User: A loop tyrosine sits beside a hydrophobic stretch of helix at the site I'm studying, on an ABC transporter-related protein from Halanaerobiales. How does my nanobody meet it?

Target: MANIIEIKNLKKIINNKLILKGVSLNIPQGSIFGLIGPNGAGKTTLIRHLLGLYKPTEGQILIMSNSERHIKNKIGFMLHATGLYPVLTCYQNLDLYATIYNLNNSEKKINNILKTVGLLNRKNDRVAELSKGMKQKLVLARALLHEPEILILDEPTVGLEIEMKVWFRNFIKTFVDDKLRTVIISSHELSELEKICTHVAIIRDGMIVKQYRKNELPTDVSLEDLYLKSGGEMS

Starting nanobody: QVQLQESGGGLVQAGGSLRLSCKASGISLSEYDVTWYRQAPGKERELVALIAYFGGTATVDSVKGRFTISRDNVQNTVYLEMNNLKPEDTAVYYCNAFSLFYNSEYWGQGTQVTVSS

Backbone model:
Amino acid sequence: MANIIEIKNLKKIINNKLILKGVSLNIPQGSIFGLIGPNGAGKTTLIRHLLGLYKPTEGQILIMSNSERHIKNKIGFMLHATGLYPVLTCYQNLDLYATIYNLNNSEKKINNILKTVGLLNRKNDRVAELSKGMKQKLVLARALLHEPEILILDEPTVGLEIEMKVWFRNFIKTFVDDKLRTVIISSHELSELEKICTHVAIIRDGMIVKQYRKNELPTDVSLEDLYLKSGGEMS
Amino acid sequence: QVQLQESGGGLVQAGGSLRLSCKASGISLSEYDVTWYRQAPGKERELVALIAYFGGTATVDSVKGRFTISRDNVQNTVYLEMNNLKPEDTAVYYCNAFSLFYNSEYWGQGTQVTVSS
């Protein structure tokens, strides 16, 4: 498959306001796809469609060549809110989700994913006791527990220390190393996206105004330059 | 306005059964993770059961095999079937609805469950 997600003329009206105005976008399999744009441009609304929360007002979304807009067992996600249960331990949070996904060998899978994110020695700590960066690692572990093919990350590193941002970048690169798994990242941190993205789309006022393959750009052209230039252009 | 209303609590003999209901208005529970919590006097509120927005369910070990959570999207209601009740199940039971997507959380007022020996 060349494209794992195909979005065709997606329009969305919320409270009588047209939020997405005809978005068309193809996301290649195996890519690290960056979605950039100002607040209110429609990034979160688009992500909610990919997760199956919103139905299009017009247009269509195909995921893995399937007309169903979300395939829950194939998609892992991290949103701005963690959704962790603070009164439960790290292990207990993951065990709830292992049960929800009906996973076999869940104890082994939970211990392995906790080790992968560097939280195995804290598995019996309550989530309320974790730092923000540790909570983000636990959310990532939860998103990966069912072994998704698509990982959707909404502002995953905002407010984190630089060491944690480096850790996330390295994880994302490793995750897509097989060229079969795909990552979609929304971020305002253009320098972070520039270090890892293979493809970028710029969204403004509910429209895709530019799309780029990173390897087709001159090495001296930054994402910040492209973003600022897009502010005066229409698609 | 959003409201969650629990019902179905009461006094029951040990070994008995109750069915709790959490009916919502102002939101669609199909878009929410819905959790039952309970709080006994002098104790911290504890999670009992969860139904995820996509339909997956889980219960904590202390009630596993005895409690079942389910959702009726037509009635916009989540149920907790409680079987083989024990005196230690005595608590106020609260319904909680949380959405990662809207970053919103709602609580019901609670319903008392009392299990006599």
């Amino acid at each position: 498959m060349a494209n794992i997600i195909e979005i065709k003329n997606l329009k969305k009206i919320i409270n009588n306001k047209l939020i997405l105005k005809g978005v068309s976008l193809n996301i290649p399999q195996g890519s690290i796809f960056g979605l950039i744009g100002p607040n209110g441009a429609g990034k979160t609304t688009l992500i909610r469609h990919l997760l199956g929360l919103y139905k299009p007002t017009e247009g269509q979304i195909l995921i893995m060549s399937n007309s169903e807009r979300h395939i829950k067992n194939k998609i892992g996600f991290m949103l701005h809110a963690t959704g962790l249960y603070p009164v439960l331990t790290c292990y207990q949070n993951l065990d709830l989700y292992a049960t929800i996904y009906n996973l076999n060998n869940s104890e082994k899978k939970i211990n392995n994913i906790l080790k992968t994110v560097g939280l195995l020695n804290r598995k019996n700590d309550r989530v309320a006791e974790l730092s923000k960066g540790m909570k983000q690692k636990l959310v990532l572990a939860r998103a990966l527990l069912h072994e998704p093919e698509i990982l959707i990350l909404d502002e995953p590193t905002v407010g984190l220390e630089i060491e944690m941002k480096v850790w996330f970048r390295n994880f994302i690169k490793t995750f897509v190393d097989d060229k079969l798994r795909t990552v979609i990242i929304s971020s305002h941190e253009l320098s972070e996206l520039e270090k890892i993205c293979t493809h970028v789309a710029i969204i403004r006022d509910g429209m895709i105004v530019k799309q780029y393959r990173k390897n087709e750009l001159p090495t001296d052209v930054s994402l910040e330059d492209l973003y600022l230039k897009s502010g005066g252009e229409m698609s | 306005q959003v409201q969650l209303q629990e019902s179905g609590g009461g006094l029951v003999q040990a070994g008995g059964s109750l069915r709790l209901s959490c009916k919502a208005s102002g939101i669609s529970l199909s878009e929410y993770d819905v959790t039952w919590y309970r709080q006994a006097p002098g104790k911290e509120r504890e999670l009992v059961a969860l139904i995820a927005y996509f339909g997956g369910t889980a219960t904590v070990d202390s009630v596993k095999g005895r409690f079942t959570i389910s959702r009726d999207n037509v009635q916009n209601t989540v149920y907790l079937e409680m079987n083989n009740l024990k005196p230690e199940d005595t608590a106020v039971y609260y319904c909680n609805a949380f959405s990662l997507f809207y970053n919103s959380e709602y609580w019901g007022q609670g319903t008392q469950v009392t299990v006599s020996s």

Reply: That is target Tyr85, numbering each chain sequentially rather than by an antibody scheme. Binder Leu47 and Leu50 rest against it and target Leu96. CDR2 covers target Ile100, CDR3 reaches the target loop from Leu79 to Gly83, and framework Glu44 forms a salt bridge with target Arg126. All structures and binding effects here are computed and would need experimental confirmation.

User: What does Asp33Ser/Phe101Leu do to binding?

Reply: It is predicted to impair binding, so the starting design remains the running best. In CDR3, Leu101 keeps the backbone hydrogen bond to target Arg48 but leaves target Leu51 and Leu79 to lean on Arg48 and Tyr54. CDR1 position 33 makes little contact either way. Losing the ring's hydrophobic packing may be the cost, though neither edit is isolated.

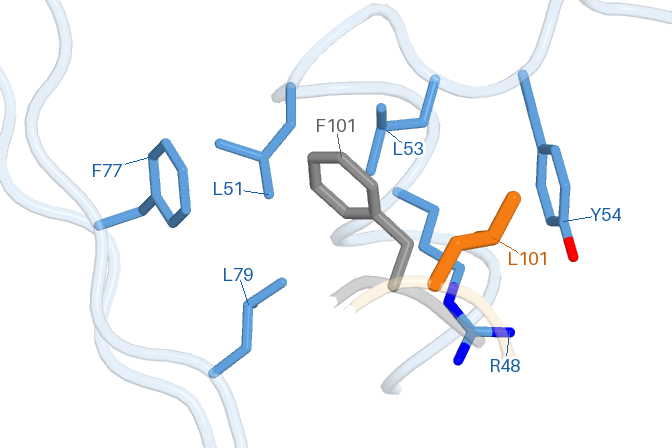
Phe101Leu, with the old side chain gray, the new one orange, and target residues including Arg48, Leu51 and Leu79 blue. Throughout, dashed lines are the polar contacts of just the one model drawn; the text goes by what most predictions agree on, which may be fewer bonds.

User: Is the Leu100Ser variant worth pursuing?

Reply: Yes, it is predicted to bind better and becomes the running best. In CDR3, leucine lies against target Phe77, Ala81, Thr82 and Gly83, whereas serine meets Leu79 and Ala81. Binder Thr35 gains packing with target Tyr85, and binder Phe98 with target Ala81, suggesting that a smaller side chain lets its neighbours settle closer.

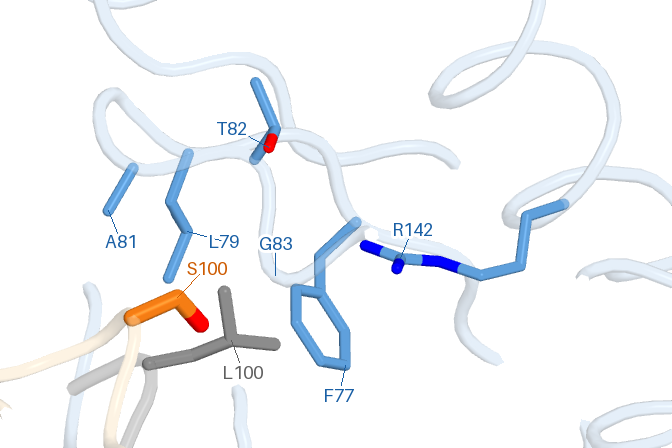
Leu100Ser beside target Phe77, Leu79, Ala81, Thr82 and Gly83.

User: What is the expected outcome of Ser100Glu/Phe101Tyr?

Reply: Probably diminished binding, so the running best stands. Binder Glu100 adds a salt bridge to target Arg142. The new tyrosine keeps phenylalanine's contacts with the target leucines, but the backbone hydrogen bond to target Arg48 is lost. The added bulk and polarity may suit CDR3 poorly, and either edit could be responsible.

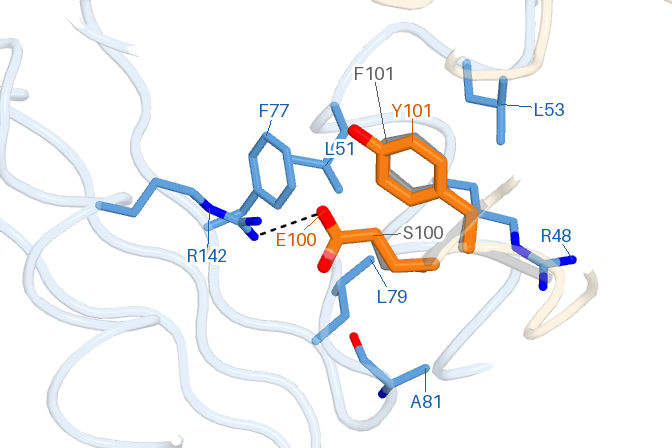
Ser100Glu/Phe101Tyr with target Arg48, Leu51, Leu53, Leu79 and Arg142.

User: Identify the impact of Thr35His/Gly56Arg on binding strength.

Reply: Predicted strength decreases sharply, and both edits are dropped. In the running best, CDR1 Thr35 nestles against and hydrogen-bonds to target Tyr85, while CDR2 Gly56 only grazes target Ile100. The variant cannot be placed reliably on the target, so crowding by either larger side chain is only a guess.

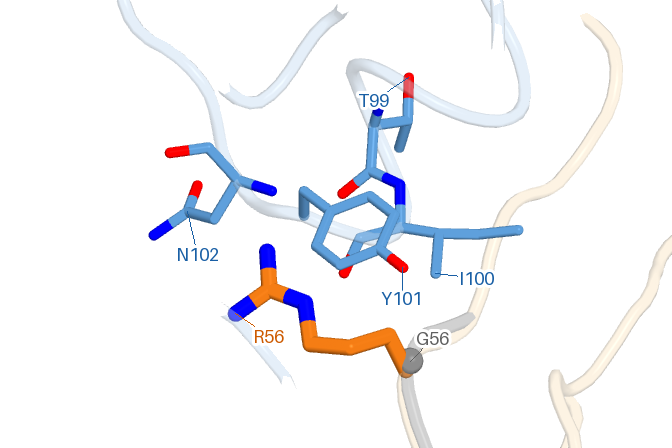
Gly56Arg, laid onto the earlier design's pose, near target Thr99, Ile100, Tyr101 and Asn102.

User: If you tried Tyr102Pro, what would you anticipate?

Reply: An improvement in predicted binding, making this the running best. CDR3 Tyr102 touches target Arg48 and Leu53 and hydrogen-bonds to target Tyr54, while proline merely brushes Arg48. Binder Phe101 also loses target Leu53. However, binder Tyr53 picks up that leucine and hydrogen-bonds to the backbone of target Leu51, as binder Ser100 does to the backbone of target Ala81. Proline may restrain the loop in a shape that helps these other residues.

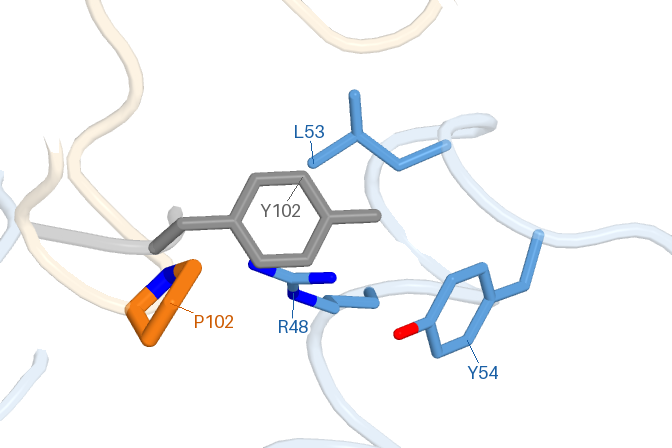
Tyr102Pro beside target Arg48, Leu53 and Tyr54.

User: Explain what Ser100Thr does to binding.

Reply: It impairs predicted binding, so serine stays. Threonine touches target Leu79 and Ala81 without serine's hydrogen bond. Binder Phe98 loses target Ala81 and binder Phe101 loses target Ile47, although binder Asp33 gains a hydrogen bond to target Tyr97. A branched side chain may nudge CDR3 out of place.

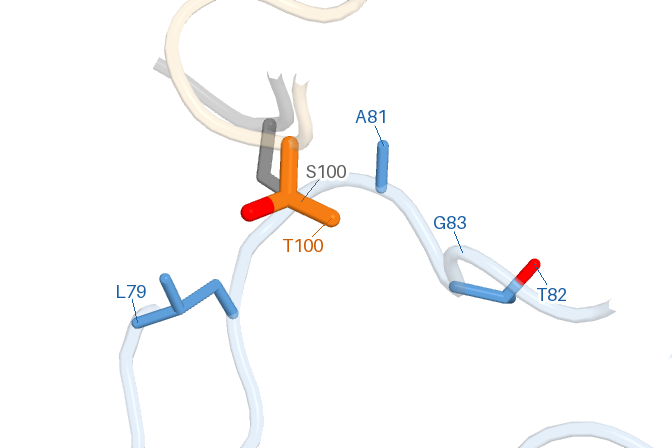
Ser100Thr against target Leu79, Ala81, Thr82 and Gly83.

User: Is Tyr53Trp worth pursuing?

Reply: Yes, it is expected to bind better and is carried forward. This CDR2 residue keeps its contacts with target Leu53 and Phe77, and trades the hydrogen bond to the backbone of target Leu51 for packing against that residue. The broader ring probably covers this hydrophobic patch more fully.

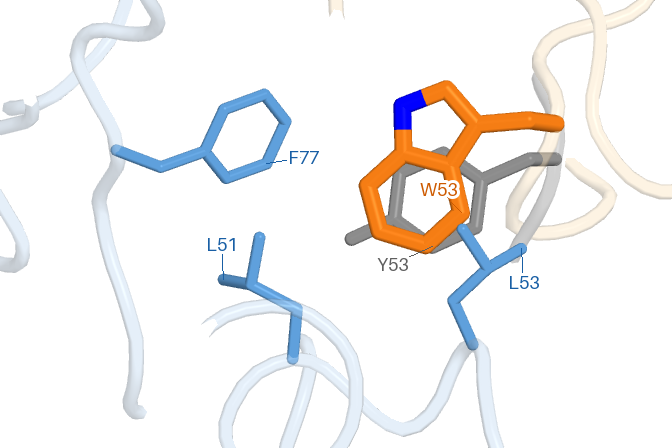
Tyr53Trp among target Leu51, Leu53 and Phe77.

User: What outcome is expected for Trp53Val?

Reply: Weaker binding is expected, so tryptophan stays. Valine holds target Leu53 but misses Leu51 and Phe77. Binder Phe54 gains target Leu51 while losing Tyr97 and Ile100, and binder Glu31 leaves target Leu53. Hydrophobicity without reach seems insufficient here.

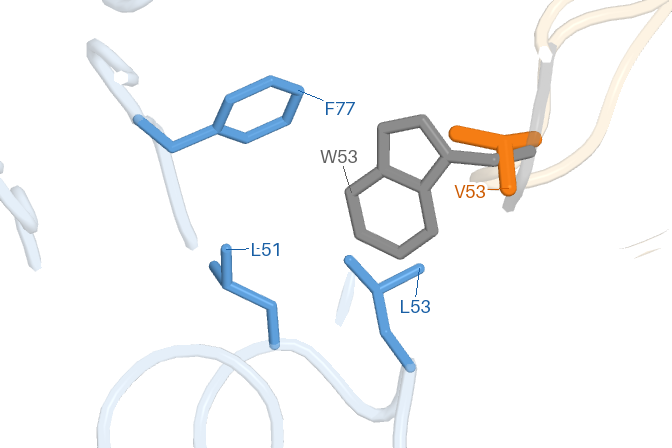
Trp53Val among target Leu51, Leu53 and Phe77.

User: How does Phe101Pro affect binding strength?

Reply: Computed strength decreases greatly, and the edit is discarded. Phenylalanine contacts target Thr44, Ile47, Arg48 and Leu79, while proline packs only against Thr44. Binder Ser100 also loses target Leu79. The backbone hydrogen bond to target Arg48 survives, which suggests that the ring's packing matters, though proline may also distort CDR3.

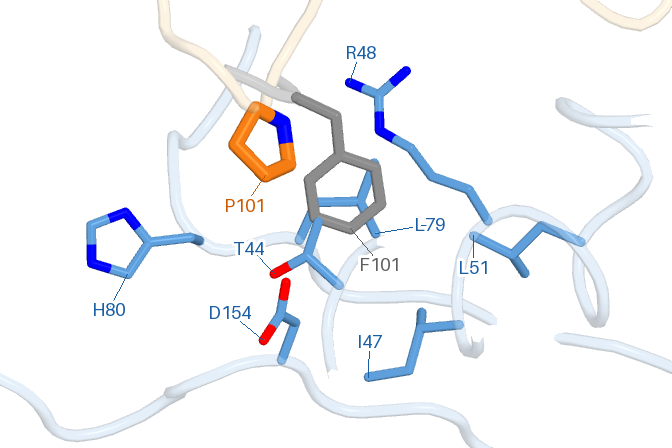
Phe101Pro with target Thr44, Ile47, Arg48 and Leu79.

User: What would you anticipate from Trp53Lys?

Reply: A steep decline in predicted binding, leaving the running best as it is. No trustworthy arrangement of the complex emerges, so lysine's contacts are unknown. A charged, flexible chain is plausibly a poor substitute for a flat ring against target Leu51, Leu53 and Phe77.

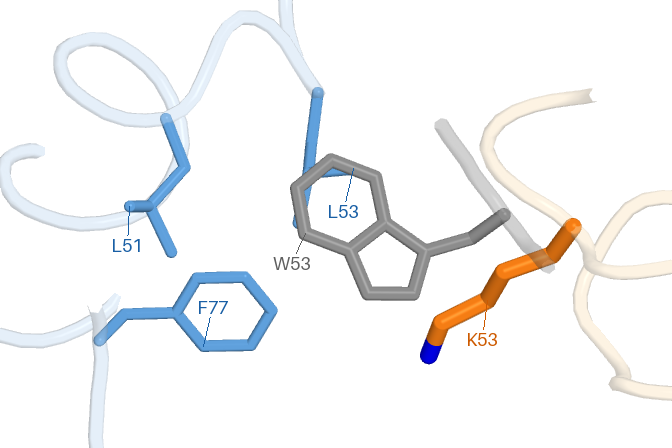
Trp53Lys with target Leu51, Leu53 and Phe77.

User: Explain what Ala52Leu/Pro102Tyr does to binding.

Reply: It enhances predicted binding, and both edits enter the running best. In CDR2, Ala52 scarcely reaches target Ile100, whereas leucine presses against it and target Tyr97. The restored binder Tyr102 lies against target Arg48 and hydrogen-bonds to target Tyr54. Binder Thr35 regains its packing and hydrogen bond with target Tyr85, binder Leu50 shifts from target Ile100 to Leu96, and binder Phe54 loses target Tyr97. Leucine may fill a hydrophobic gap, but this variant cannot assign credit to either edit.

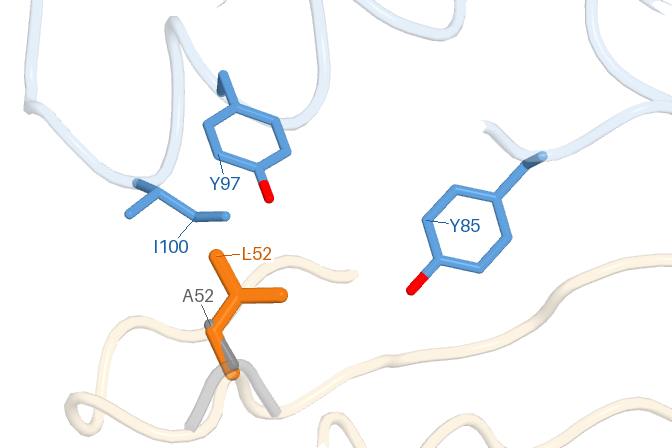
Ala52Leu near target Tyr85, Tyr97 and Ile100.

User: Is the Thr57Ile variant worth pursuing?

Reply: Not for binding, which is predicted to be about the same, so threonine stays. Either side chain at this CDR2 position only skims target Thr99 and Ile100, so the extra hydrophobic surface probably goes unused.

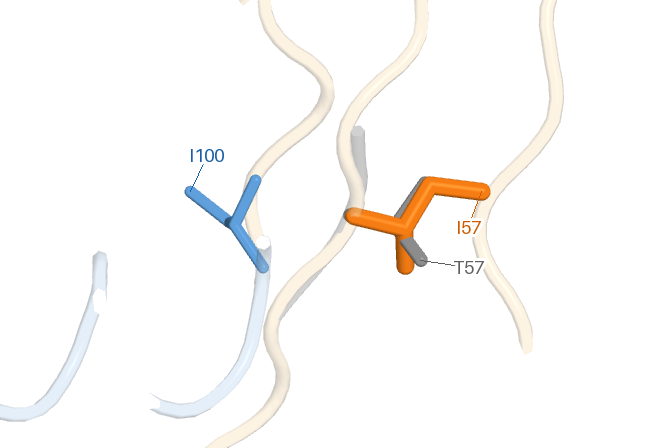
Thr57Ile near target Ile100.

User: What is the expected outcome of Ser100Pro?

Reply: Essentially unchanged binding is expected, and the running best keeps serine. Proline retains target Leu79 but gives up the packing and hydrogen bond at target Ala81, which binder Phe98 now touches. That bond therefore looks dispensable when the side chain is compact.

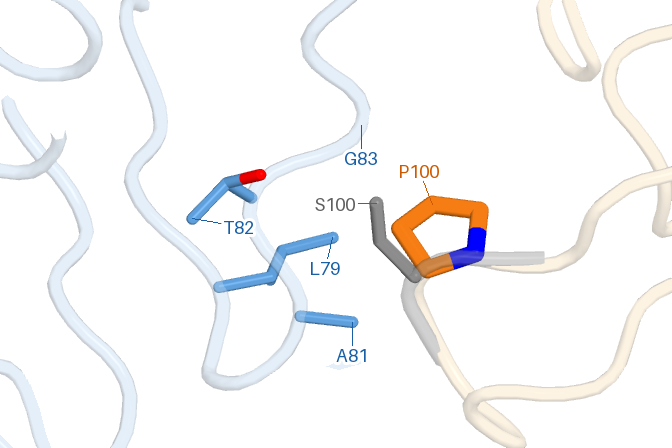
Ser100Pro against target Leu79, Ala81, Thr82 and Gly83.

User: Identify the impact of Thr57Asn/Ser100Ala.

Reply: Modelled binding strength is about the same, and neither edit is kept. Binder Asn57 stays at the fringe of target Thr99 and Ile100. Binder Ala100 contacts target Leu79 and Ala81 as serine does, without the hydrogen bond. Unless the edits offset each other, small size seems to matter more than the hydroxyl.

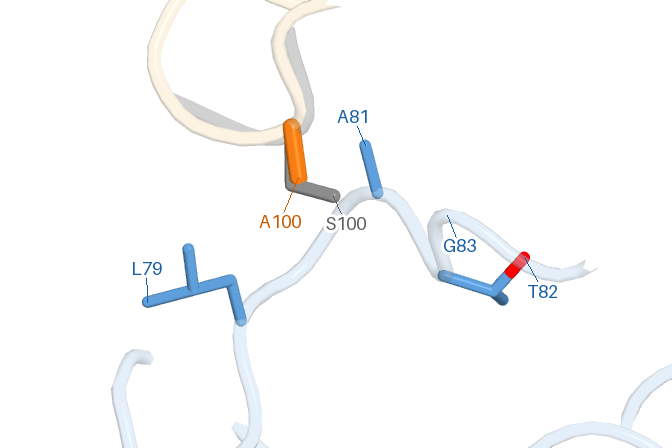
Ser100Ala against target Leu79, Ala81, Thr82 and Gly83.

User: If you tried Leu50Glu/Ser100Asp, what would you anticipate?

Reply: A large decline in predicted binding, so the running best holds. Before the edits, CDR2 Leu50 sits against target Tyr85 and Leu96, and binder Ser100 against target Leu79 and Ala81. Afterwards, the binder's placement is too uncertain to read contacts from. Burying a negative charge could be costly at either position.

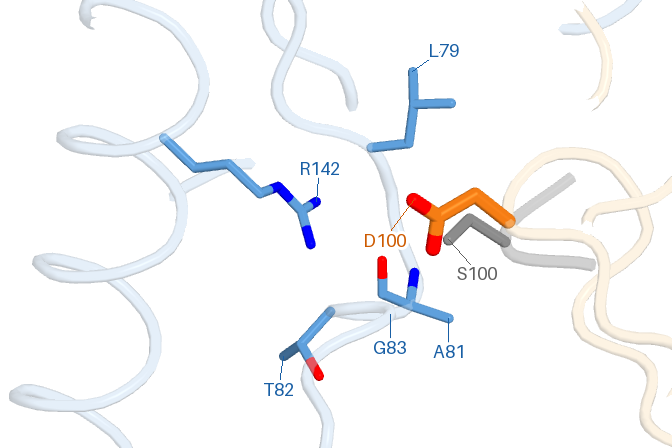
Ser100Asp with target Leu79, Ala81, Gly83 and Arg142.

User: Which design comes out best overall?

Reply: The one carrying Ala52Leu/Tyr53Trp/Leu100Ser, with position 102 back to tyrosine. It is predicted to bind far better than the start, with a confidently modelled interface.

Final nanobody: QVQLQESGGGLVQAGGSLRLSCKASGISLSEYDVTWYRQAPGKERELVALILWFGGTATVDSVKGRFTISRDNVQNTVYLEMNNLKPEDTAVYYCNAFSSFYNSEYWGQGTQVTVSS

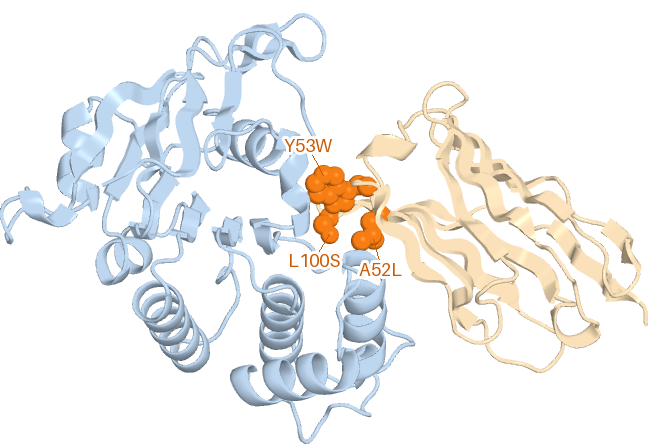
The whole final complex, with the target pale blue, the binder pale orange and side chains that differ from the start as orange spheres.

User: What does this target want from a binder?

Reply: The predictions favor a broad aromatic ring at binder position 53, over target Leu51, Leu53 and Phe77, and phenylalanine at binder 101, against target Arg48 and Leu79. At binder 100 they favor something compact and uncharged: serine, with proline and apparently alanine doing about as well.

The best design also sets binder Leu50 and Leu52 against the patch formed by target Tyr85, Leu96, Tyr97 and Ile100, with binder Thr35 hydrogen-bonding to Tyr85. Binder Phe54 and Glu44 make contacts whose value no variant tests. Binder position 57 appears tolerant, and both proline and tyrosine at 102 occur in improved designs.

In the binder, the predictions argue against valine or lysine at 53, proline at 101, and branched side chains at 100. Acids at 50 or 100 and larger residues at 35 or 56 also look risky, though that evidence comes only from paired edits.